Engineer: The target is an ester cyclase from Dyadobacter: MENLNQQCAVGFIEDIWNMGRFEKLSNYLHADFRDHSLPKFCQNRFGLILYLKAVKKELRHHTSIEELTCEGELVVIRFSLLSSRRDSQQDEKSVVRGYRYLRMRENKIIDHWEMIQSIKPCAPSDASLALAS

The starting nanobody, numbered sequentially along its chain, is: EVQLVESGGGLVQTGDSLRLSCAASGSTDFIKVYAWFRQAPGKQRELVARVRFDGSIDYADFAKVRFTISRDTAKQTVYLQMSSLRPEDTAVYYCAVNRLLLPYWGQGTQVTVSS

Modelled complex:
Amino acid sequence: MENLNQQCAVGFIEDIWNMGRFEKLSNYLHADFRDHSLPKFCQNRFGLILYLKAVKKELRHHTSIEELTCEGELVVIRFSLLSSRRDSQQDEKSVVRGYRYLRMRENKIIDHWEMIQSIKPCAPSDASLALAS
Amino acid sequence: EVQLVESGGGLVQTGDSLRLSCAASGSTDFIKVYAWFRQAPGKQRELVARVRFDGSIDYADFAKVRFTISRDTAKQTVYLQMSSLRPEDTAVYYCAVNRLLLPYWGQGTQVTVSS
Repeated sequence: MENLNQQCAVGFIEDIWNMGRFEKLSNYLHADFRDHSLPKFCQNRFGLILYLKAVKKELRHHTSIEELTCEGELVVIRFSLLSSRRDSQQDEKSVVRGYRYLRMRENKIIDHWEMIQSIKPCAPSDASLALAS
Repeated sequence: EVQLVESGGGLVQTGDSLRLSCAASGSTDFIKVYAWFRQAPGKQRELVARVRFDGSIDYADFAKVRFTISRDTAKQTVYLQMSSLRPEDTAVYYCAVNRLLLPYWGQGTQVTVSS
């Protein structure tokens, strides 16, 4: 049986995070969406767009889904995100590893939590974990 | 880009107090965590304290009683109040933030505690 919540979560990563197709945002995010990993005044859909535009302005990045688990209204994505700074000529790359927890409603994402496990080649793992949201 | 500037370090005696400051400037939107780390000679850099954007705070065990982290969001400044200083607190203290999935570090400020 094809899982509509799984399709939505994958599309969110591909269309929004990877491709920046923000005109498609309402296909993936519920109207009452909150990103609990952003400051309170910018946790809605508009706030997420502002955040992702800032990320894309400063980084070239691509998210790979390493594992996806869908149980009921919860989707958990284990991801890796390869990034490099746009202002660097040295092609310095980082890998961010972590999880995205997505609560689903009406086959759209209504809540998002981000847990960063590591950032390589950032500070040692303790420092990376201490700076995670 | 975020620039972090630590201040308030120095030479003090056992039992003294110090207040470290870290001013963040540049692009300070979307900072999710402010933290203090320290590194003593020959040791690994270790977390002292952190405060998240939602106000939640964590301390290392050695800091729980004697140190207090706080933040002035209007000034984009984070503080570390250190009390009852001991020689083993001697280290370079670093301010750090997480912004846009990237860590940023200050240059550090030296704290030296003499007996």

Analyst: All structures and outcomes here are model predictions, so experiments might show something different.

Engineer: What does L101V do in the binder's CDR3?

Analyst: The variant ranks about the same as the start, which remains the current lead. Leucine lies against target W17, whereas the shorter valine meets target I116. Binder F37 and Y104 also find contacts, but the exchange brings no net gain.

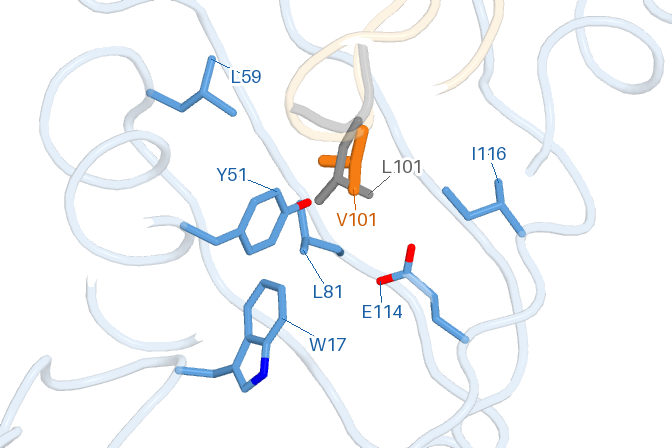
L101V near target W17 and I116, with old side chains in gray, new ones in orange and target residues in blue. Here and below, any dashes link polar atoms that lie close in one sampled model; some don't hold up in repeat predictions, and the text doesn't count them.

Engineer: What about F30M in CDR1, with V97Y and L101N in CDR3?

Analyst: It ranks worse, and the model cannot place the binder reliably. F30 had covered target C42, L50, Y51 and A54, while V97 had no steady contact. Losing that ring, or bringing polar asparagine to a greasy site by target W17, could be responsible.

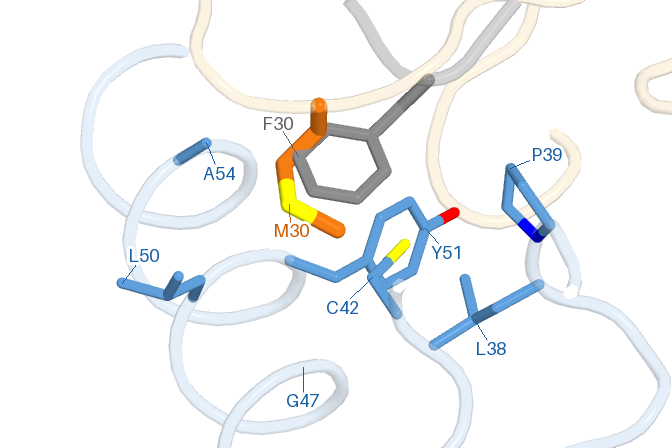
F30M near target C42, L50, Y51 and A54.

Engineer: And S27K, V33D and A35L, all in CDR1?

Analyst: The ranking holds steady, and the edits are left behind. Positions 27 and 33 make no steady target contact before or after, which may be why they accept charges. The new leucine reaches target L131, but binder K32 loses its hydrogen bond to the backbone of target S37.

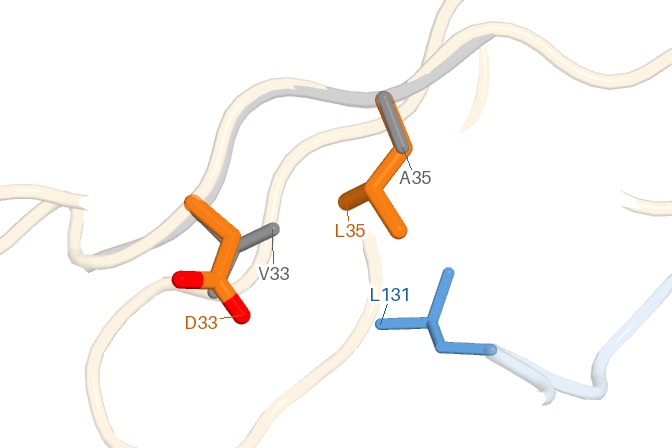
A35L and V33D with target L131, the old binder laid onto the new pose.

Engineer: How does F53Y in CDR2 fare with R99G and L100I in CDR3?

Analyst: Worse, with no dependable binding arrangement. F53 had rested on target S37, L38 and P39, and L100 on the helix bearing target Y51, A54, V55 and E58. Glycine removes R99's salt bridge to that glutamate and may loosen the loop, though any of the edits could contribute.

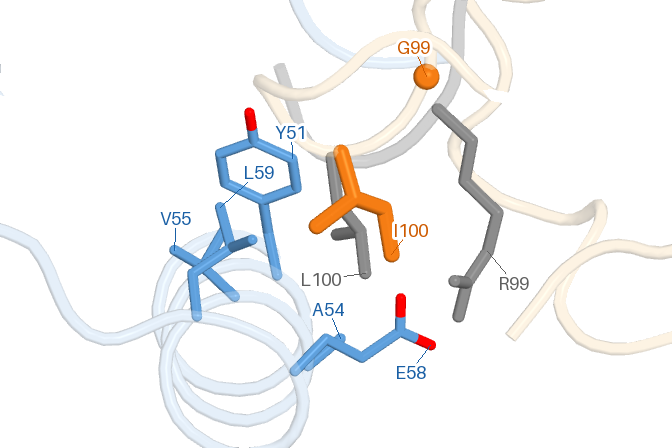
L100I and R99G near target Y51, A54, V55 and E58.

Engineer: What happens with P103F alone, in CDR3?

Analyst: This ranks better and becomes the current lead. Proline touched target I119, and phenylalanine keeps that contact while extending to target L131. A broad ring plausibly covers these aliphatic side chains more fully. Elsewhere, binder F30 gains target F41, and binder R52 hydrogen-bonds to the backbone of target S133.

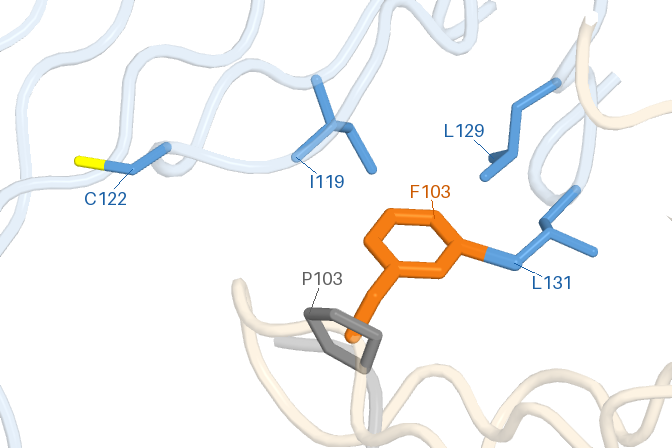
P103F near target I119 and L131.

Engineer: Next, F53T in CDR2 with N98Y and L102V in CDR3?

Analyst: The variant ranks better, so all three edits join the current lead. The pose shifts, and threonine keeps only target P39 of the former ring's partners. Y98 meets target I116 where asparagine met L131, and V102 retains target L59 but gives up R85. Binder R50 moves its hydrogen bond from the backbone of target A130 to that of I116. The new seating may be what helps, but no single edit can take the credit.

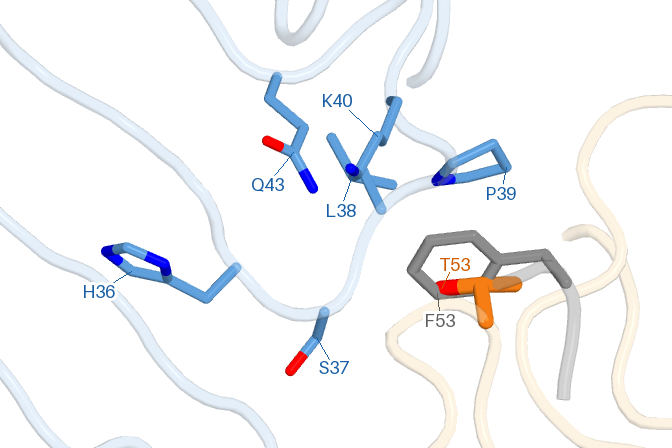
F53T near target S37, L38 and P39.

Engineer: What comes of F30Q, R50T and L100F, one in each CDR?

Analyst: A far worse ranking, and no trustworthy pose. F30 and L100 both lay against target Y51 and A54, and R50 bonded to the target's I116 backbone. Glutamine is probably too polar for that patch, threonine too short for that bond, or phenylalanine too bulky for leucine's place.

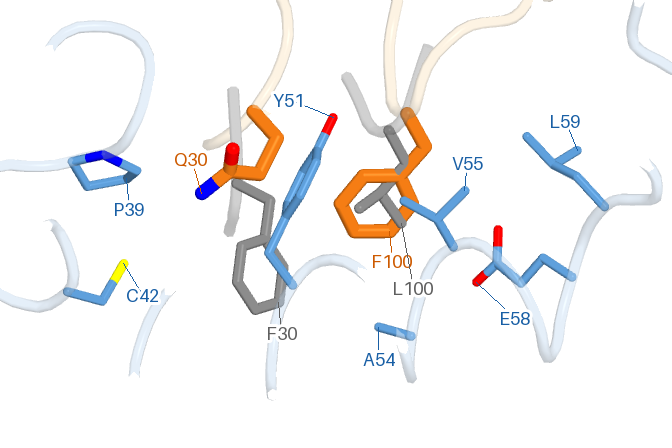
L100F and F30Q near target C42, Y51, A54 and V55.

Engineer: And I31V, T53M and L100W, again spread across the CDRs?

Analyst: This ranks far worse, with the binder's placement uncertain. I31 only grazed target P39, which T53 also contacted. L100 had more to lose, against target Y51, A54 and V55, so crowding by tryptophan is a reasonable but unproven explanation.

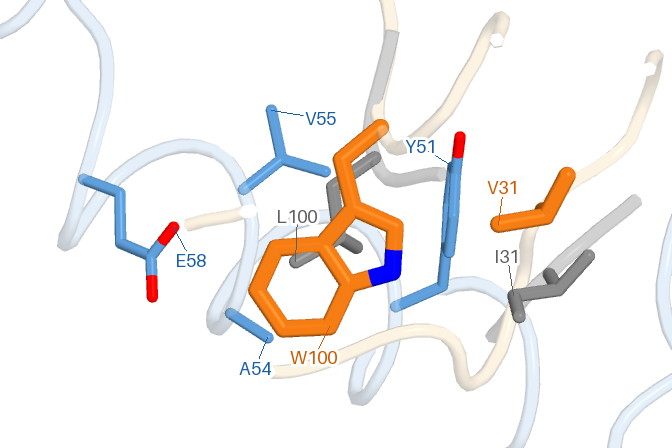
L100W and I31V near target Y51, A54, V55 and E58.

Engineer: What about Y98R, with T53F and F103P restoring starting residues?

Analyst: It ranks level with the current lead, which stays. In a shifted pose, F53 regains target S37 and L38, while proline keeps I119 but loses I116 and L131. R98 leaves target I116, lies along I119 and L131, and hydrogen-bonds to the backbone of L131 and A132. These gains may offset the smaller residue at binder position 103.

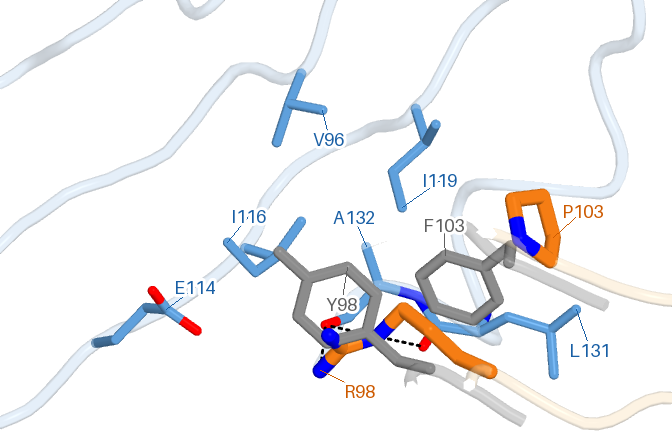
Y98R and F103P near target I116, I119, L131 and A132.

Engineer: Suppose T53F and F103P come with K32Q in CDR1 instead?

Analyst: Again the ranking is about the same, and nothing carries forward. Glutamine gives up lysine's salt bridge to target E114, but bonds to the backbone of target S37 and touches P39. F53 spreads over target S37 to P39, while proline only brushes S128 and L131. The salt bridge looks dispensable in this combination.

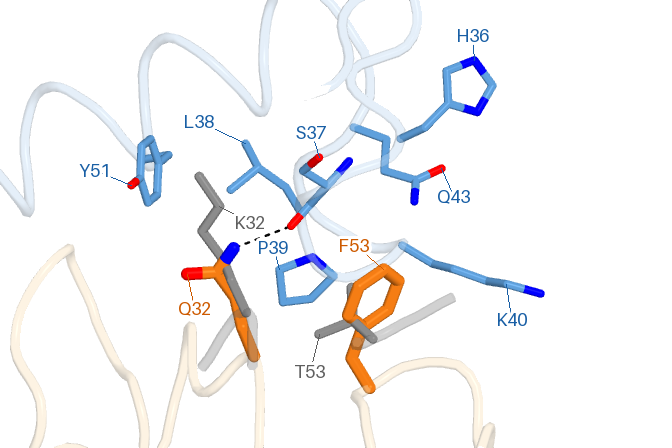
K32Q and T53F near target S37, L38, P39 and Y51.

Engineer: How about T53H in CDR2, with V102Q and F103Y in CDR3?

Analyst: That ranks worse. Histidine adds hydrogen bonds to the backbone of target H36 and S37, and glutamine still touches target L59, but tyrosine keeps only I119, losing I116 and L131. Polar groups pay to shed water, so bringing them against these nonpolar residues may cost more than the new bonds return.

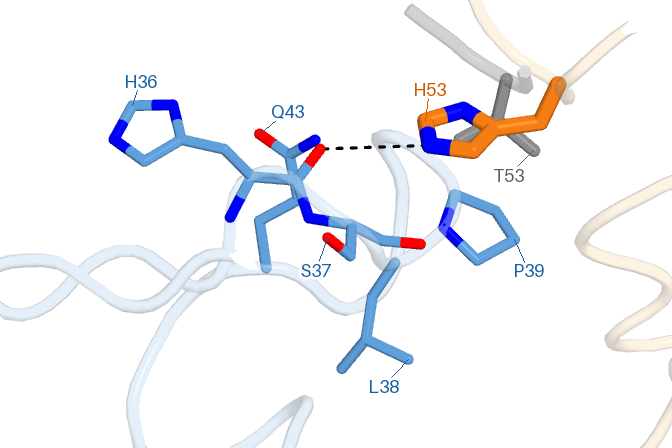
T53H near target H36, S37, L38 and P39.

Engineer: What do K32Y, R50F and L100I do together?

Analyst: They rank far worse, and no convincing complex emerges. K32 had lain among target S37, L38 and Y51, where tyrosine may not fit. Phenylalanine has no side-chain donor to replace R50's bond to target I116, and isoleucine branches earlier than L100 did against the helix. The effects cannot be separated.

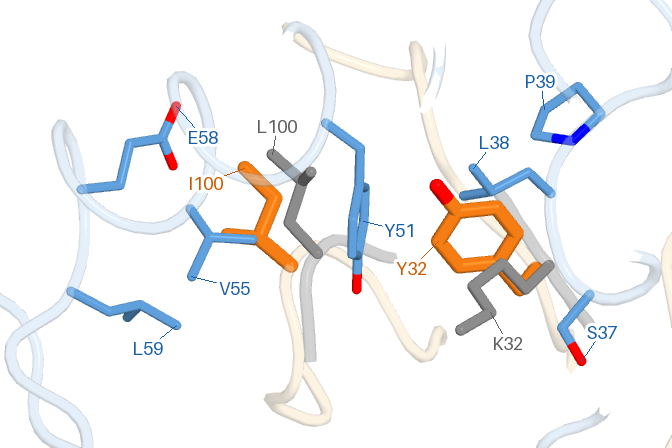
K32Y and L100I near target S37, L38, Y51 and V55.

Engineer: And R50D, R52I and D54Q, all within CDR2?

Analyst: Far worse is the ranking, with the pose unresolved. R50 had bonded to target I116, R52 lay against target M115, and D54 skimmed target H36. Removing both arginines changes the loop's charge and takes away long hydrogen-bond donors, which may undermine its hold on that strand.

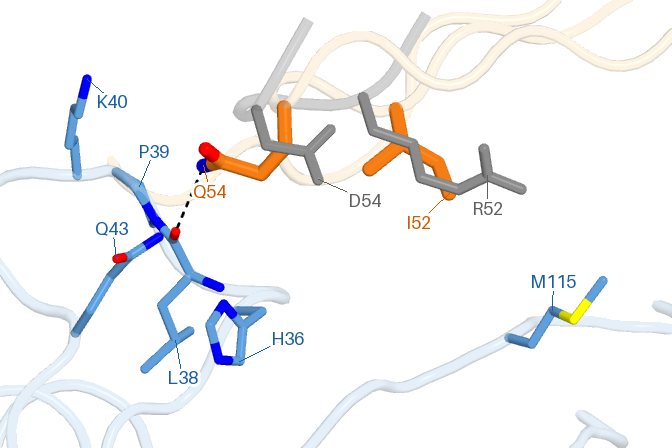
D54Q and R52I near target H36 and M115.

Engineer: What follows from D54S in CDR2, with Y98W and L100Y in CDR3?

Analyst: The variant ranks far worse and lacks a reliable pose. D54 had only slight contact with target H36, but Y98 sat against target I116 and L100 against the helix. Enlarging both CDR3 residues may overfill the interface.

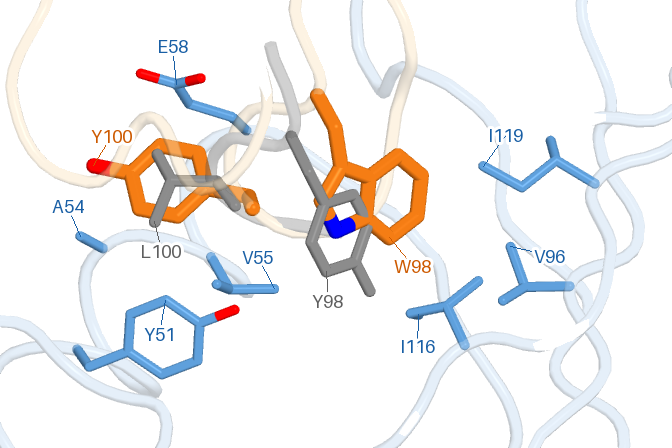
L100Y and Y98W near target Y51, A54, V55 and I116.

Engineer: What about T53F with L100Q and L101M?

Analyst: It ranks worse. The pose shifts, and glutamine keeps target V55 but loses Y51 and A54. Methionine retains target W17, V55 and L81, trading L59 for H61. F53 regains target S37 and L38, yet binder F30 leaves target F41 and A54. Thinner nonpolar coverage of the helix is a likely cause.

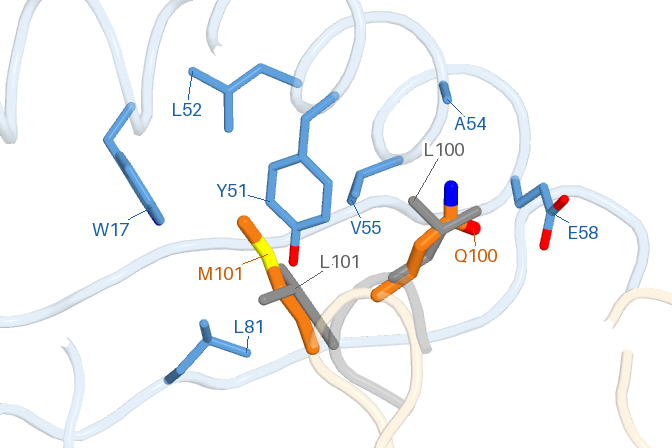
L101M and L100Q near target W17, Y51, V55 and L81.

Engineer: How do K32L and V33I in CDR1 fare with L101V?

Analyst: This variant ranks far better, and all three edits enter the current lead. L32 gives up the salt bridge to target E114 and nestles against L38, P39 and Y51, a patch that suits a nonpolar side chain. Binder Y98 now hydrogen-bonds to E114. I33 just reaches target I116, and V101 keeps W17, V55 and L81 while exchanging L59 for Y51. L101V alone changed little in the starting design, so the CDR1 edits or the new context probably matter.

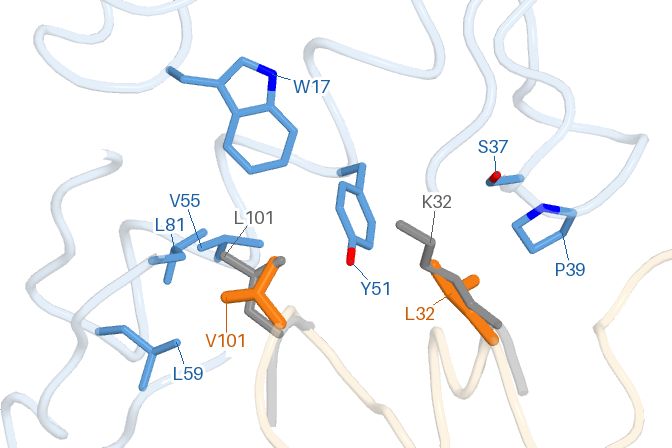
L101V and K32L near target W17, P39, Y51, V55 and L81.

Engineer: And R50E with L100I and F103I?

Analyst: The combination ranks worse. Glutamate cannot donate arginine's hydrogen bond to the backbone of target I116 and has no steady contact. I100 loses target A54, and I103 keeps target I119 but loses I116. The isoleucines preserve nonpolar character, yet seem to cover the surface less well.

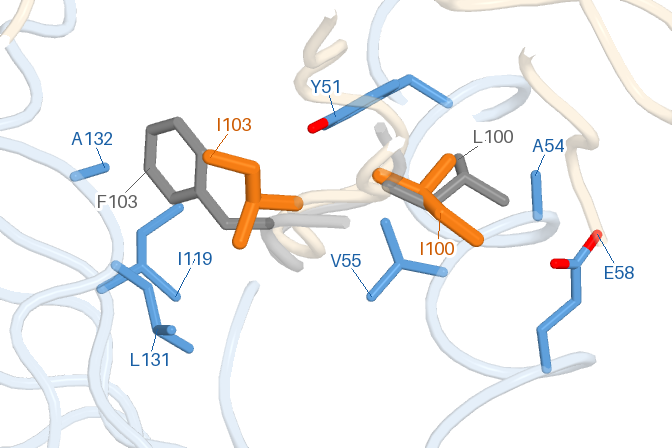
L100I and F103I near target Y51, A54, V55 and I119.

Engineer: Which design is best overall?

Analyst: The one carrying K32L, V33I, F53T, N98Y, L101V, L102V and P103F. It ranks far better than the start and has a confidently predicted interface.

Its sequence is: EVQLVESGGGLVQTGDSLRLSCAASGSTDFILIYAWFRQAPGKQRELVARVRTDGSIDYADFAKVRFTISRDTAKQTVYLQMSSLRPEDTAVYYCAVYRLVVFYWGQGTQVTVSS

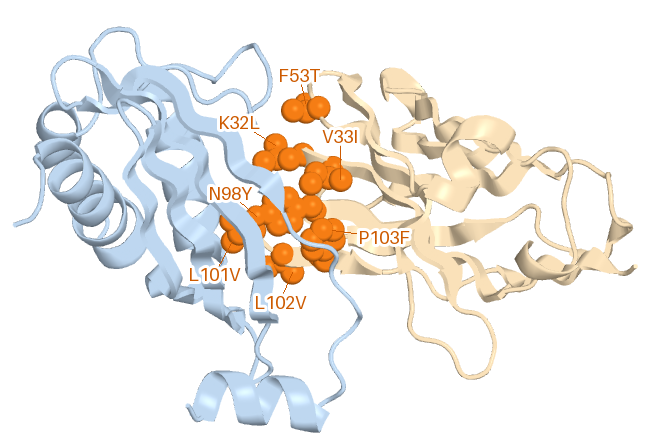
The whole final complex, with the target pale blue, the binder pale orange and side chains that differ from the start as orange spheres.

Engineer: What does this target want from a binder?

Analyst: The predictions favor nonpolar coverage around target Y51. Binder F30 and L100 cover that helix, L32 links it to target L38 and P39, V101 reaches target W17 and L81, and V102 meets target L59. On the other side, the rings of binder Y98 and F103 cover target I116, with F103 and framework W105 against I119.

Among polar contacts, they favor binder R50 bonding to the target's I116 backbone, R99 pairing with target E58, and Y98 bonding to target E114. Binder position 53 accepts threonine or phenylalanine, and position 32 does not need a charge.

They argue against replacing binder F30, R50 or L100, especially putting an aromatic ring at 100, and against polar side chains on the nonpolar patches. Every variant altering one of those three residues ranks worse, though always alongside other edits, so the case for each is suggestive rather than settled.